# Mutating a nanobody against a bacterial pyrophosphatase

Our target was a bacterial non-canonical purine NTP pyrophosphatase.

Target sequence: MKVLLASGNPGKIEEYTKFLSEAGIEIETLKSLDIKNGFEERGQTFTENAQGKAIYYYQIAKIPTIAEDSGLEIDYLNGEPGVKSRRWLGYTLSDEEALRLLKEKIQHIPPNKRSARFTAVTCLVKSEKEIHTVHHAITGQLTDEVNKYFPPGFPYRALFIENTFRKYLMDLSEDEYSQINHRKKNIEEIIKYL

Starting nanobody, numbered sequentially along the chain: QVQLQESGGGLVQPGGSLRLSCAASGFTFSDASMSWVRQAPGEGREWVSVIYWVEGDTYYVDSVKGRFTIARDNVKNTLYLLMDSLKSDDTAVYYCAKLLKGYPHGRVEYWGQGTQVTVSS

Folding the sequences together gives this model.
């Protein structure tokens, strides 16, 4: 079975490919199918964006299609930045800009009200009438102590302590991360429909 | 087993250029996402660049965009960092890193020993 992984994010592609291939699923990418069409995210929720993207590329490729939308949600800020995680100010932020902005926002949040989460929503369009959407999150607390050793392209993780092991995500062992990895959980659920 | 050997560091004037090399062995080089990470004296480590095995996409930290180029030679199993327009702020030990397969979010599986780059007039 072939599945299109409709993402331009190399980190997401590598992670999905790992788990899907372990399940015996053959992966195509936008690049491998020479799909140059862009998708403009106009949704108000991760679900709207993930579903819109999966449907859009399914119509182009005509094979089962997986898409994801993900980001940071801060409870005190009513779920901001949410779908706008990389464009919180209305334009694409650099890692330095994003980190500086989040640190500034945290200063205005009471220390005991800094709950937040990284949410990922995964959508599978198996056919025009069979659409599956799953979601998971890594919950935690924002901190004002920056861990400068954060994943490239994921600056908000520098200011986040996850709730299970009470560590920065980069400080988790592979086994610890595997237990809370929201994307892995989405993939494990979505595979059941393939 | 896995070995990562950096070379090409040295003393250079501001505005100058260097090419760092990392000879890799002990794994299938073409299947690995690779990175350069630097550490200035008294500072924490900082990501410089990543080259993903997936379709060869690259990432650069903002401070080096347009000046540094990451490249790989899968025949020679060698990772490169081409550094142009060097600034004093680029002075650091530069480490070659093999990223953990399936965890491309910056989890390093193996580190090289590092090569010193010093930008000074």
């Amino acid at each position: 079975m072939k599945v299109l992984l409709a993402s331009g994010n190399p980190g997401k592609i590598e992670e999905y490919t790992k788990f899907l291939s372990e399940a015996g699923i053959e992966i195509e990418t936008l690049k491998s199918l020479d799909i140059k069409n862009g998708f403009e995210e106009r949704g108000q929720t991760f679900t709207e964006n993930a579903q819109g993207k999966a449907i859009y590329y399914y119509q182009i490729a005509k094979i089962p299609t997986i898409a994801e939308d993900s980001g940071l949600e801060i409870d005190y800020l009513n779920g901001e930045p949410g779908v706008k995680s990389r464009r919180w100010l209305g334009y694409t932020l650099s890692d330095e800009e994003a980190l500086r902005l989040l640190k500034e926002k945290i200063q205005h949040i009471p220390p005991n009200k800094r709950s937040a989460r990284f949410t990922a929503v995964t959508c599978l369009v198996k056919s025009e009438k069979e659409i599956h959407t799953v979601h998971h999150a890594i919950t935690g607390q924002l901190t004002d102590e920056v861990n400068k050793y954060f994943p490239p392209g994921f600056p908000y993780r520098a200011l986040f302590i996850e709730n299970t092991f009470r560590k920065y995500l980069m400080d988790l062992s592979e086994d610890e991360y595997s237990q809370i990895n929201h994307r892995k959980k989405n993939i494990e659920e979505i595979i059941k429909y393939l | 087993q896995v070995q990562l050997q950096e070379s090409g560091g040295g003393l250079v004037q501001p505005g100058g250029s260097l090419r760092l090399s990392c000879a890799a062995s002990g794994f299938t080089f073409s299947d690995a996402s690779m990175s350069w990470v630097r550490q200035a004296p008294g500072e924490g480590r900082e990501w410089v660049s990543v080259i993903y095995w997936v379709e060869g996409d690259t990432y650069y930290v903002d401070s080096v965009k347009g000046r540094f180029t990451i490249a790989r030679d899968n025949v020679k199993n060698t990772l490169y960092l081409l550094m142009d327009s060097l600034k004093s702020d680029d002075t650091a030990v530069y480490y070659c890193a093999k990223l953990l397969k399936g965890y491309p979010h910056g989890r390093v599986e193996y580190w090289g020993q590092g090569t010193q780059v010093t930008v000074s007039s």

Every structure and binding effect here was computed rather than measured.

## 1. Tyr52→Trp, Glu55→Asp, Gly102→Lys

We began with Tyr52→Trp and Glu55→Asp in CDR2 and Gly102→Lys in CDR3, a mutant predicted to bind far worse than the start. Originally, Tyr52 lay against target Pro10, Glu55 hydrogen-bonded to target Thr29 and Lys31, and the Gly102 backbone bonded to target Glu14. The mutant could not be placed reliably on the target, so we cannot say which mutation did the damage.

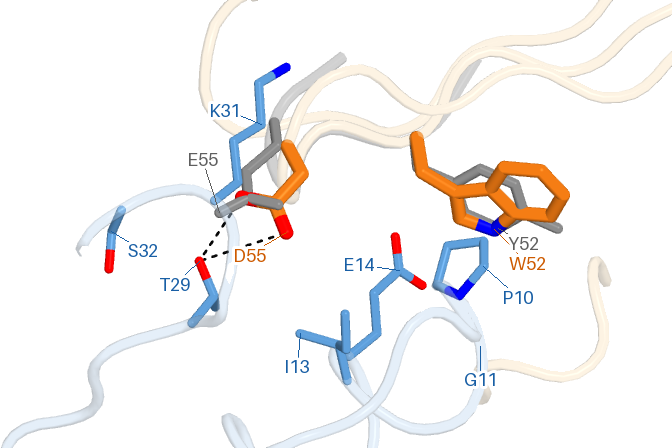
Glu55→Asp and Tyr52→Trp, with old side chains gray, new ones orange, and target residues including Pro10, Thr29 and Lys31 blue. Each close-up shows one of several predicted models, with close polar atoms joined by dashes; the discussion ignores those that don't recur across predictions.

## 2. Glu55→Trp, Pro104→His, Gly106→Tyr

With Glu55→Trp in CDR2 and Pro104→His and Gly106→Tyr in CDR3, the nanobody was predicted to bind worse. His104 met target Tyr177 where proline had met Gly11, and Tyr106 settled against target Pro151, Pro152 and Phe154. But Trp55 lost the hydrogen bond to target Thr29, and other CDR2 contacts disappeared. Perhaps the added bulk displaced that loop.

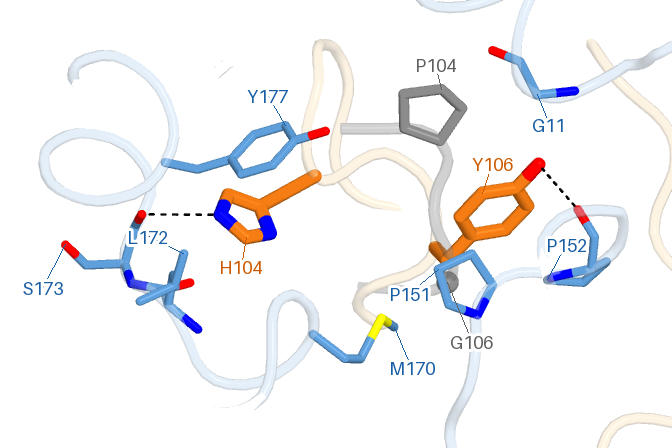
Pro104→His and Gly106→Tyr near target Gly11, Pro151, Pro152 and Tyr177, with the old binder laid onto the new pose.

## 3. His105→Gly

His105→Gly in CDR3 left predicted binding about the same, and the start remained the current lead. Histidine had rested on target Pro151, which glycine only grazed. The ring apparently contributed little at this stage.

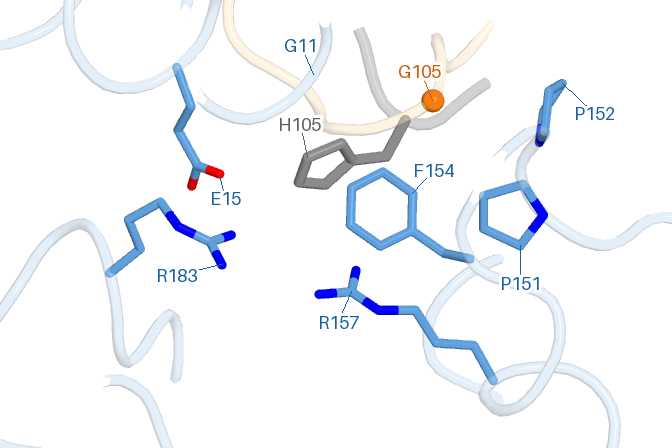
His105→Gly beside target Pro151, Pro152 and Phe154.

## 4. His105→Lys

At the same position, His105→Lys was predicted to bind worse. Lysine kept the contact with target Pro151 and added a salt bridge to target Glu15. But notice the cost: binder Trp53 and Gly102 both lost their hydrogen bonds to target Glu14, which may have outweighed the new charge pair.

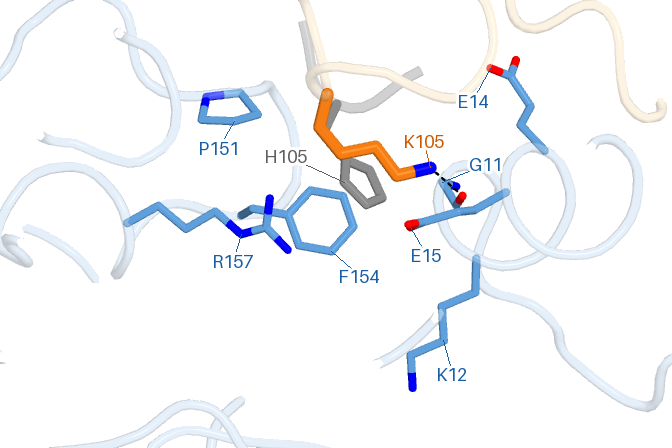
His105→Lys with target Glu14, Glu15 and Pro151.

## 5. Leu100→Ile

The CDR3 mutant Leu100→Ile was predicted to bind about as well as the current lead, and was not kept. Leucine leaned on target Glu174, while its isomer scarcely reached it, suggesting a minor contact.

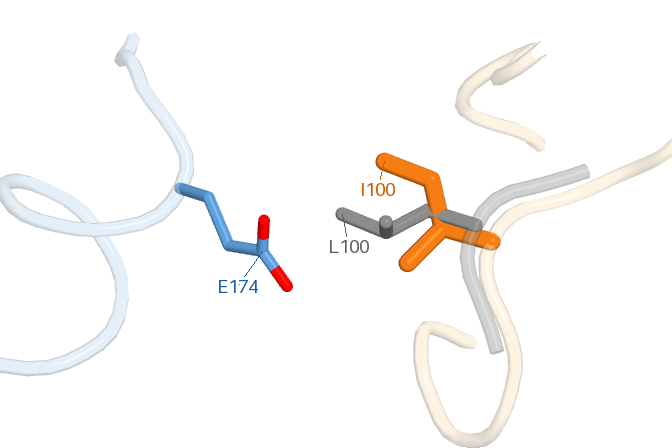
Leu100→Ile next to target Glu174.

## 6. Val54→Asp, Glu55→Asp, Arg107→Gly

Combining Val54→Asp and Glu55→Asp in CDR2 with Arg107→Gly in CDR3 gave a mutant predicted to bind far worse. Asp54 lost valine's packing against target Ile13 and Glu14. The shorter Asp55 formed a salt bridge with target Lys31 but left Thr29, and Gly107 gave up arginine's hydrogen bond to the backbone of target Leu172. A negative charge near a hydrophobic residue and a glutamate is a plausible culprit, although Asp54 was never tested alone.

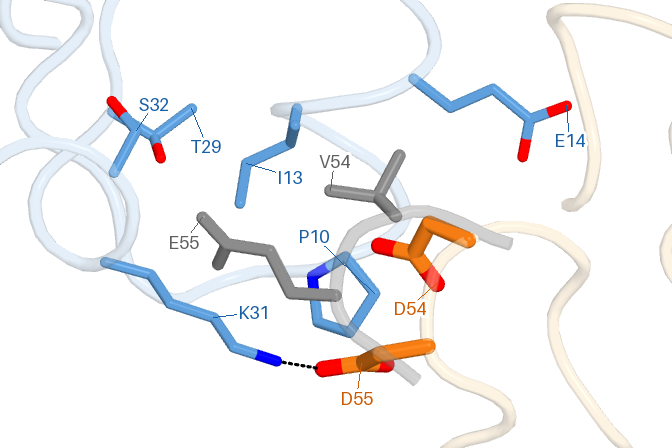
Val54→Asp and Glu55→Asp among target Ile13, Glu14, Thr29 and Lys31.

## 7. Trp53→Phe

Predicted binding hardly moved with Trp53→Phe in CDR2, so the current lead stood. Phenylalanine still lay against target Glu14, but lacked tryptophan's hydrogen bond to it and its contact with target Thr17. An aromatic ring seemed to be enough.

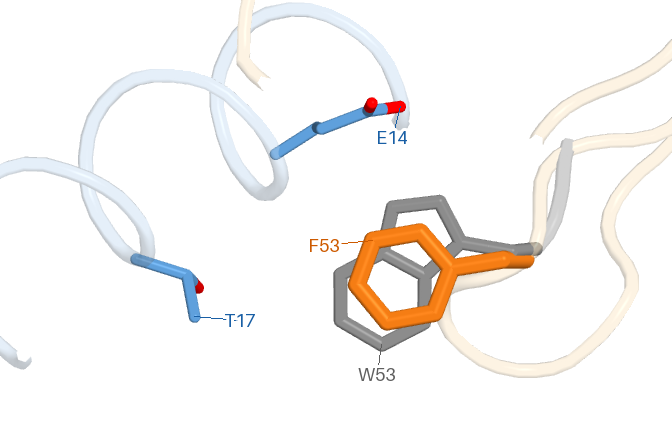
Trp53→Phe beside target Glu14 and Thr17.

## 8. Tyr52→His, Tyr59→Arg, Arg107→Gln

Next came Tyr52→His and Tyr59→Arg in CDR2 with Arg107→Gln in CDR3, together predicted to bind worse. His52 stayed on target Pro10. Arg59 kept target Pro152 but lost tyrosine's hydrogen bond to Asp95, forming no salt bridge despite the opposite charge. Gln107 traded the bond to target Leu172 for contact with Met170. We cannot separate these effects.

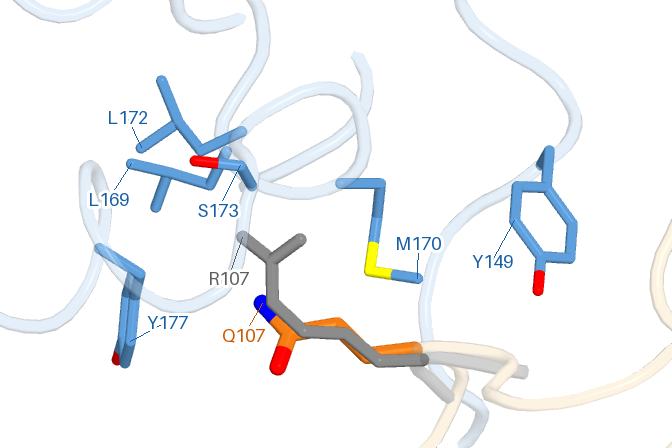
Arg107→Gln near target Met170 and Leu172.

## 9. Glu55→Arg, Tyr103→Leu, Pro104→Leu

A mutant carrying Glu55→Arg in CDR2 and Tyr103→Leu and Pro104→Leu in CDR3 was predicted to bind worse. Arg55 touched target Ile13 and Lys31 without glutamate's hydrogen bonds, and Leu103 kept target Glu174 but lost Tyr177. Leu104 reached further, to target Glu15 and Phe154, while binder Gly102 lost its bond to Glu14. Extra packing apparently did not repay the losses.

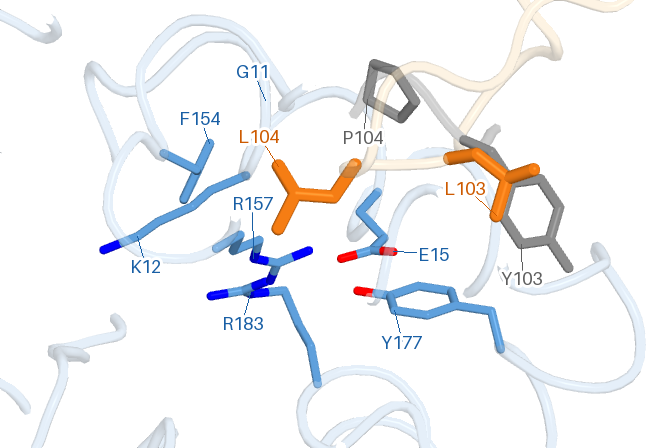
Tyr103→Leu and Pro104→Leu near target Gly11, Glu15, Phe154 and Tyr177, with the old binder superimposed on the new pose.

## 10. Arg107→Ile

Arg107→Ile, alone in CDR3, was predicted to bind better and became the current lead. The hydrogen bond to target Leu172 gave way to packing against Glu174. Meanwhile, the binder's framework Trp47 lost its bond to the backbone of target Phe150 but nestled against Phe150 and Pro151. Removing the long, charged arginine may have let the surfaces settle together more favorably.

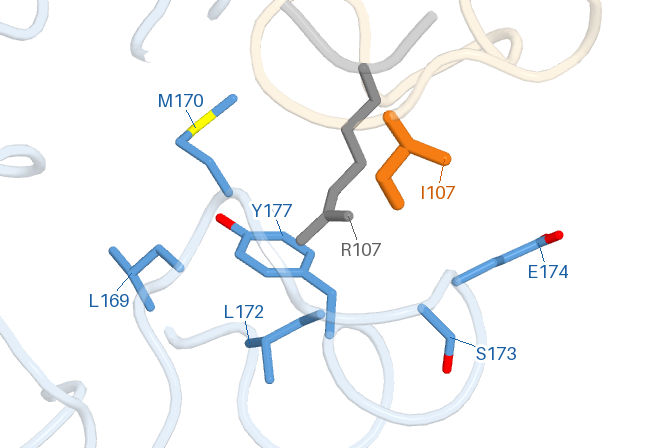
Arg107→Ile with target Leu172, Glu174 and Tyr177.

## 11. Trp53→Tyr, Tyr59→Ser, Tyr103→Trp

On that background, Trp53→Tyr and Tyr59→Ser in CDR2 plus Tyr103→Trp in CDR3 were predicted to bind better, and all were carried forward. Tyr53 stayed against target Glu14 without tryptophan's hydrogen bond. Tyr59 had by now been resting on target Pro10, whereas serine merely brushed Pro152. At position 103, the ring kept target Tyr177 and exchanged Lys18 and Phe19 for Glu174. Binder Val54 and Glu55 also gained packing against target Thr17 and Thr29, respectively. No single mutation can claim the credit.

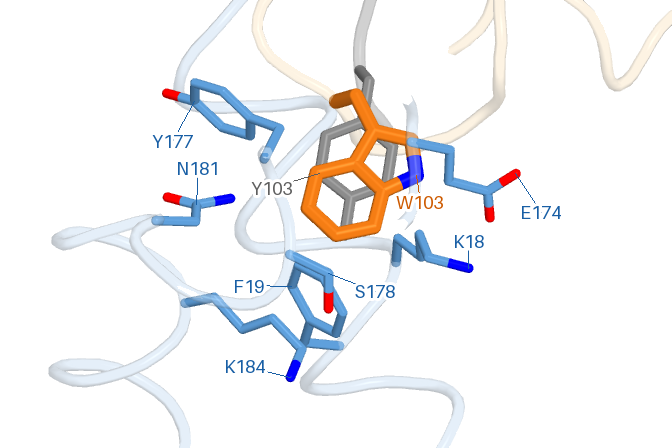
Tyr103→Trp among target Lys18, Phe19, Glu174 and Tyr177.

## 12. Ile107→Gly

Removing a CDR3 side chain through Ile107→Gly gave a mutant predicted to bind better, and it took over as the current lead. Isoleucine had contacted target Tyr177, while glycine only skimmed Met170, so the contacts do not explain the gain. Less bulk or a freer backbone may have helped the loop. Recall that mutant 6 also carried Gly107, which suggests its trouble lay with the aspartates, although the background differed.

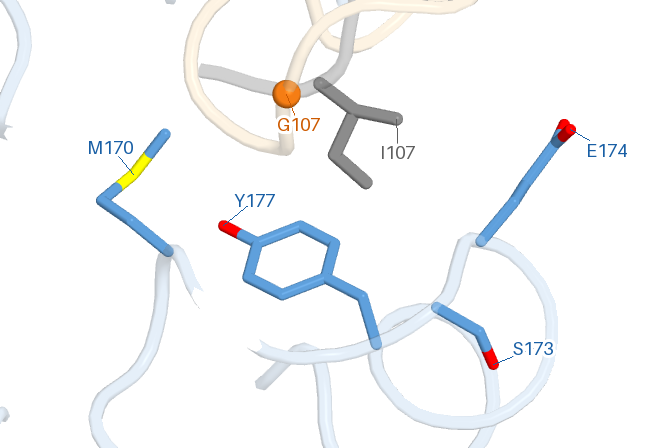
Ile107→Gly near target Met170 and Tyr177.

## 13. Gly102→Thr

With Gly102→Thr in CDR3, the nanobody was predicted to bind worse than the current lead. Threonine touched target Lys18 and Phe19, but glycine's backbone hydrogen bond to Glu14 vanished. Binder Trp103 also came away from target Tyr177, and binder Pro104 from target Glu14.

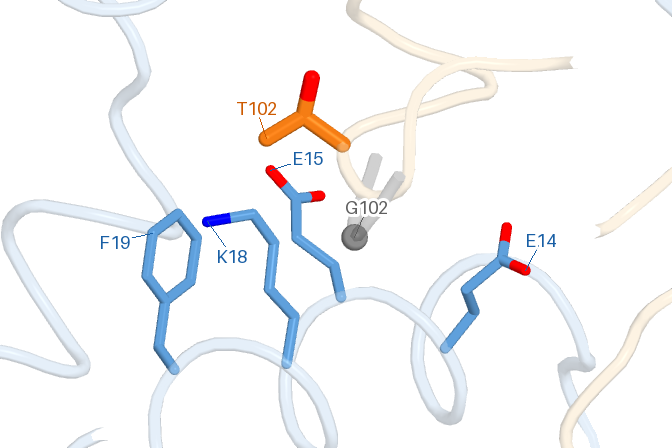
Gly102→Thr beside target Glu14, Lys18 and Phe19.

## 14. Gly102→Met

What about an unbranched side chain? Gly102→Met was also predicted to bind worse. Methionine reached target Glu174, yet the bond to Glu14 was lost again, along with the same Trp103 and Pro104 contacts. Such similar losses from different side chains suggest that the loop needed glycine's small size or backbone freedom.

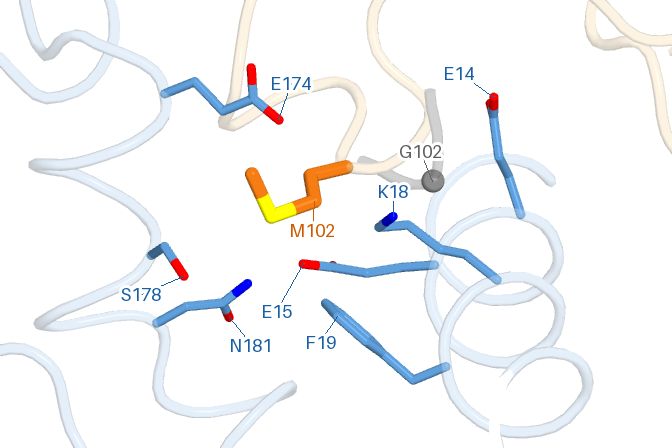
Gly102→Met with target Glu14, Lys18 and Glu174.

## 15. Ser33→Tyr

Over in CDR1, Ser33→Tyr was predicted to bind worse. Serine had hydrogen-bonded to target Glu14, whereas tyrosine simply lay against it. Binder Trp47 also lost its hydrogen bond to target Tyr149 and its contact with Pro151, so the large ring may have shifted the wider interface.

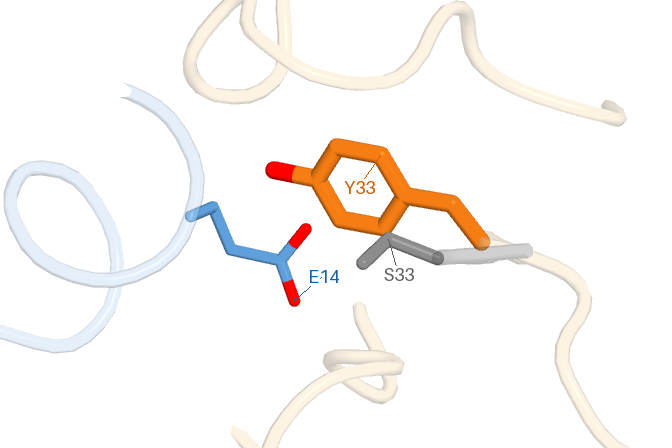
Ser33→Tyr next to target Glu14.

## 16. Trp103→Asn

Trp103→Asn in CDR3 made little difference to predicted binding and was not adopted. Tryptophan had spread across target Phe19, Glu174, Tyr177 and Ser178, while asparagine made only glancing contacts. The contacts leave this tolerance unexplained, a reminder that a well-packed residue need not be essential.

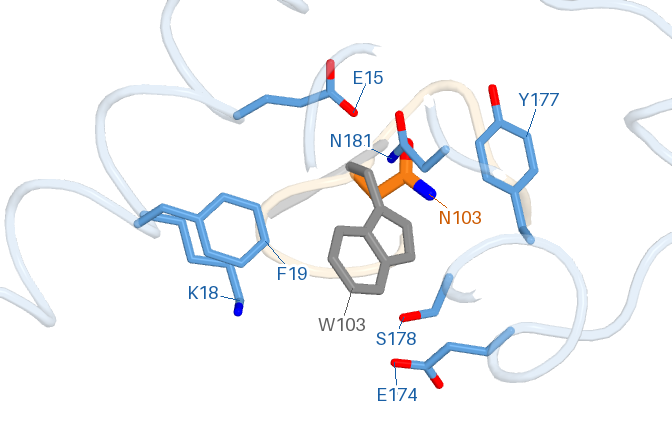
Trp103→Asn among target Phe19, Glu174, Tyr177 and Ser178.

## 17. Ser33→Thr, Ser59→Tyr, Leu100→Tyr

Ser33→Thr, Ser59→Tyr and Leu100→Tyr, one in each CDR, were together predicted to bind worse. Thr33 kept the hydrogen bond to target Glu14, Tyr100 stayed on target Glu174, and the restored Tyr59 bonded to target Asp95. However, binder Trp47 lost its bond to target Tyr149 and its packing against Phe150 and Pro151, which may have mattered more.

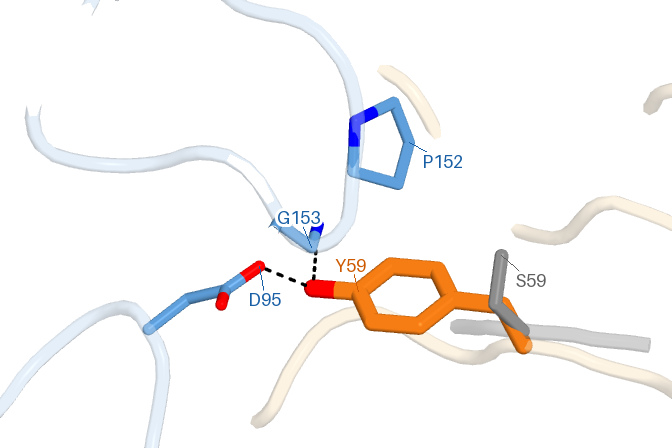
Ser59→Tyr near target Asp95 and Pro152.

## What this target wants from a binder

The best design was mutant 12, predicted to bind far better than the start. It carried Trp53→Tyr, Tyr59→Ser, Tyr103→Trp and Arg107→Gly.

Final sequence: QVQLQESGGGLVQPGGSLRLSCAASGFTFSDASMSWVRQAPGEGREWVSVIYYVEGDTSYVDSVKGRFTIARDNVKNTLYLLMDSLKSDDTAVYYCAKLLKGWPHGGVEYWGQGTQVTVSS

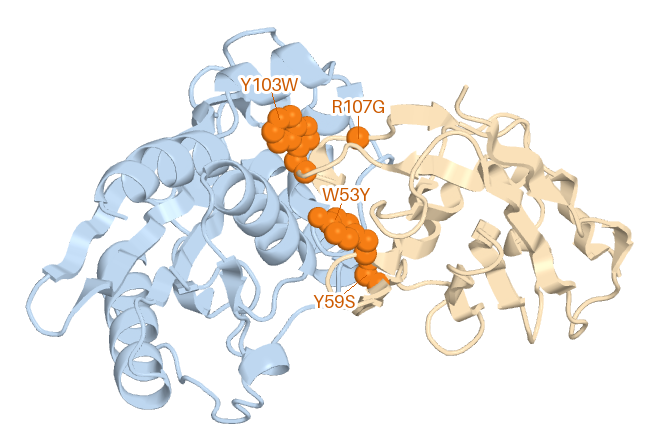
The final complex, with the target pale blue, the binder pale orange, and side chains that differ from the start as orange spheres.

So what should we take away? The predictions favored preserving hydrogen bonds to target Glu14, from a small hydroxyl side chain at binder position 33 and the backbone of Gly102. They also favored keeping framework Trp47 against the target stretch from Tyr149 to Pro152, although that residue was never mutated. In CDR2, they supported an aromatic ring at 53 and, on evidence from combined mutations only, Tyr52, hydrophobic Val54 and a Glu55 long enough to reach target Thr29.

In CDR3, the predictions preferred glycine at 107 to isoleucine, and isoleucine to arginine, while tolerating Ile100, Asn103 and Gly105. They argued against a side chain at 102, a bulky ring at 33, lysine at 105 and paired aspartates at 54 and 55. Above all, they disfavored new contacts made at the expense of the bonds from Ser33 and Gly102 to target Glu14.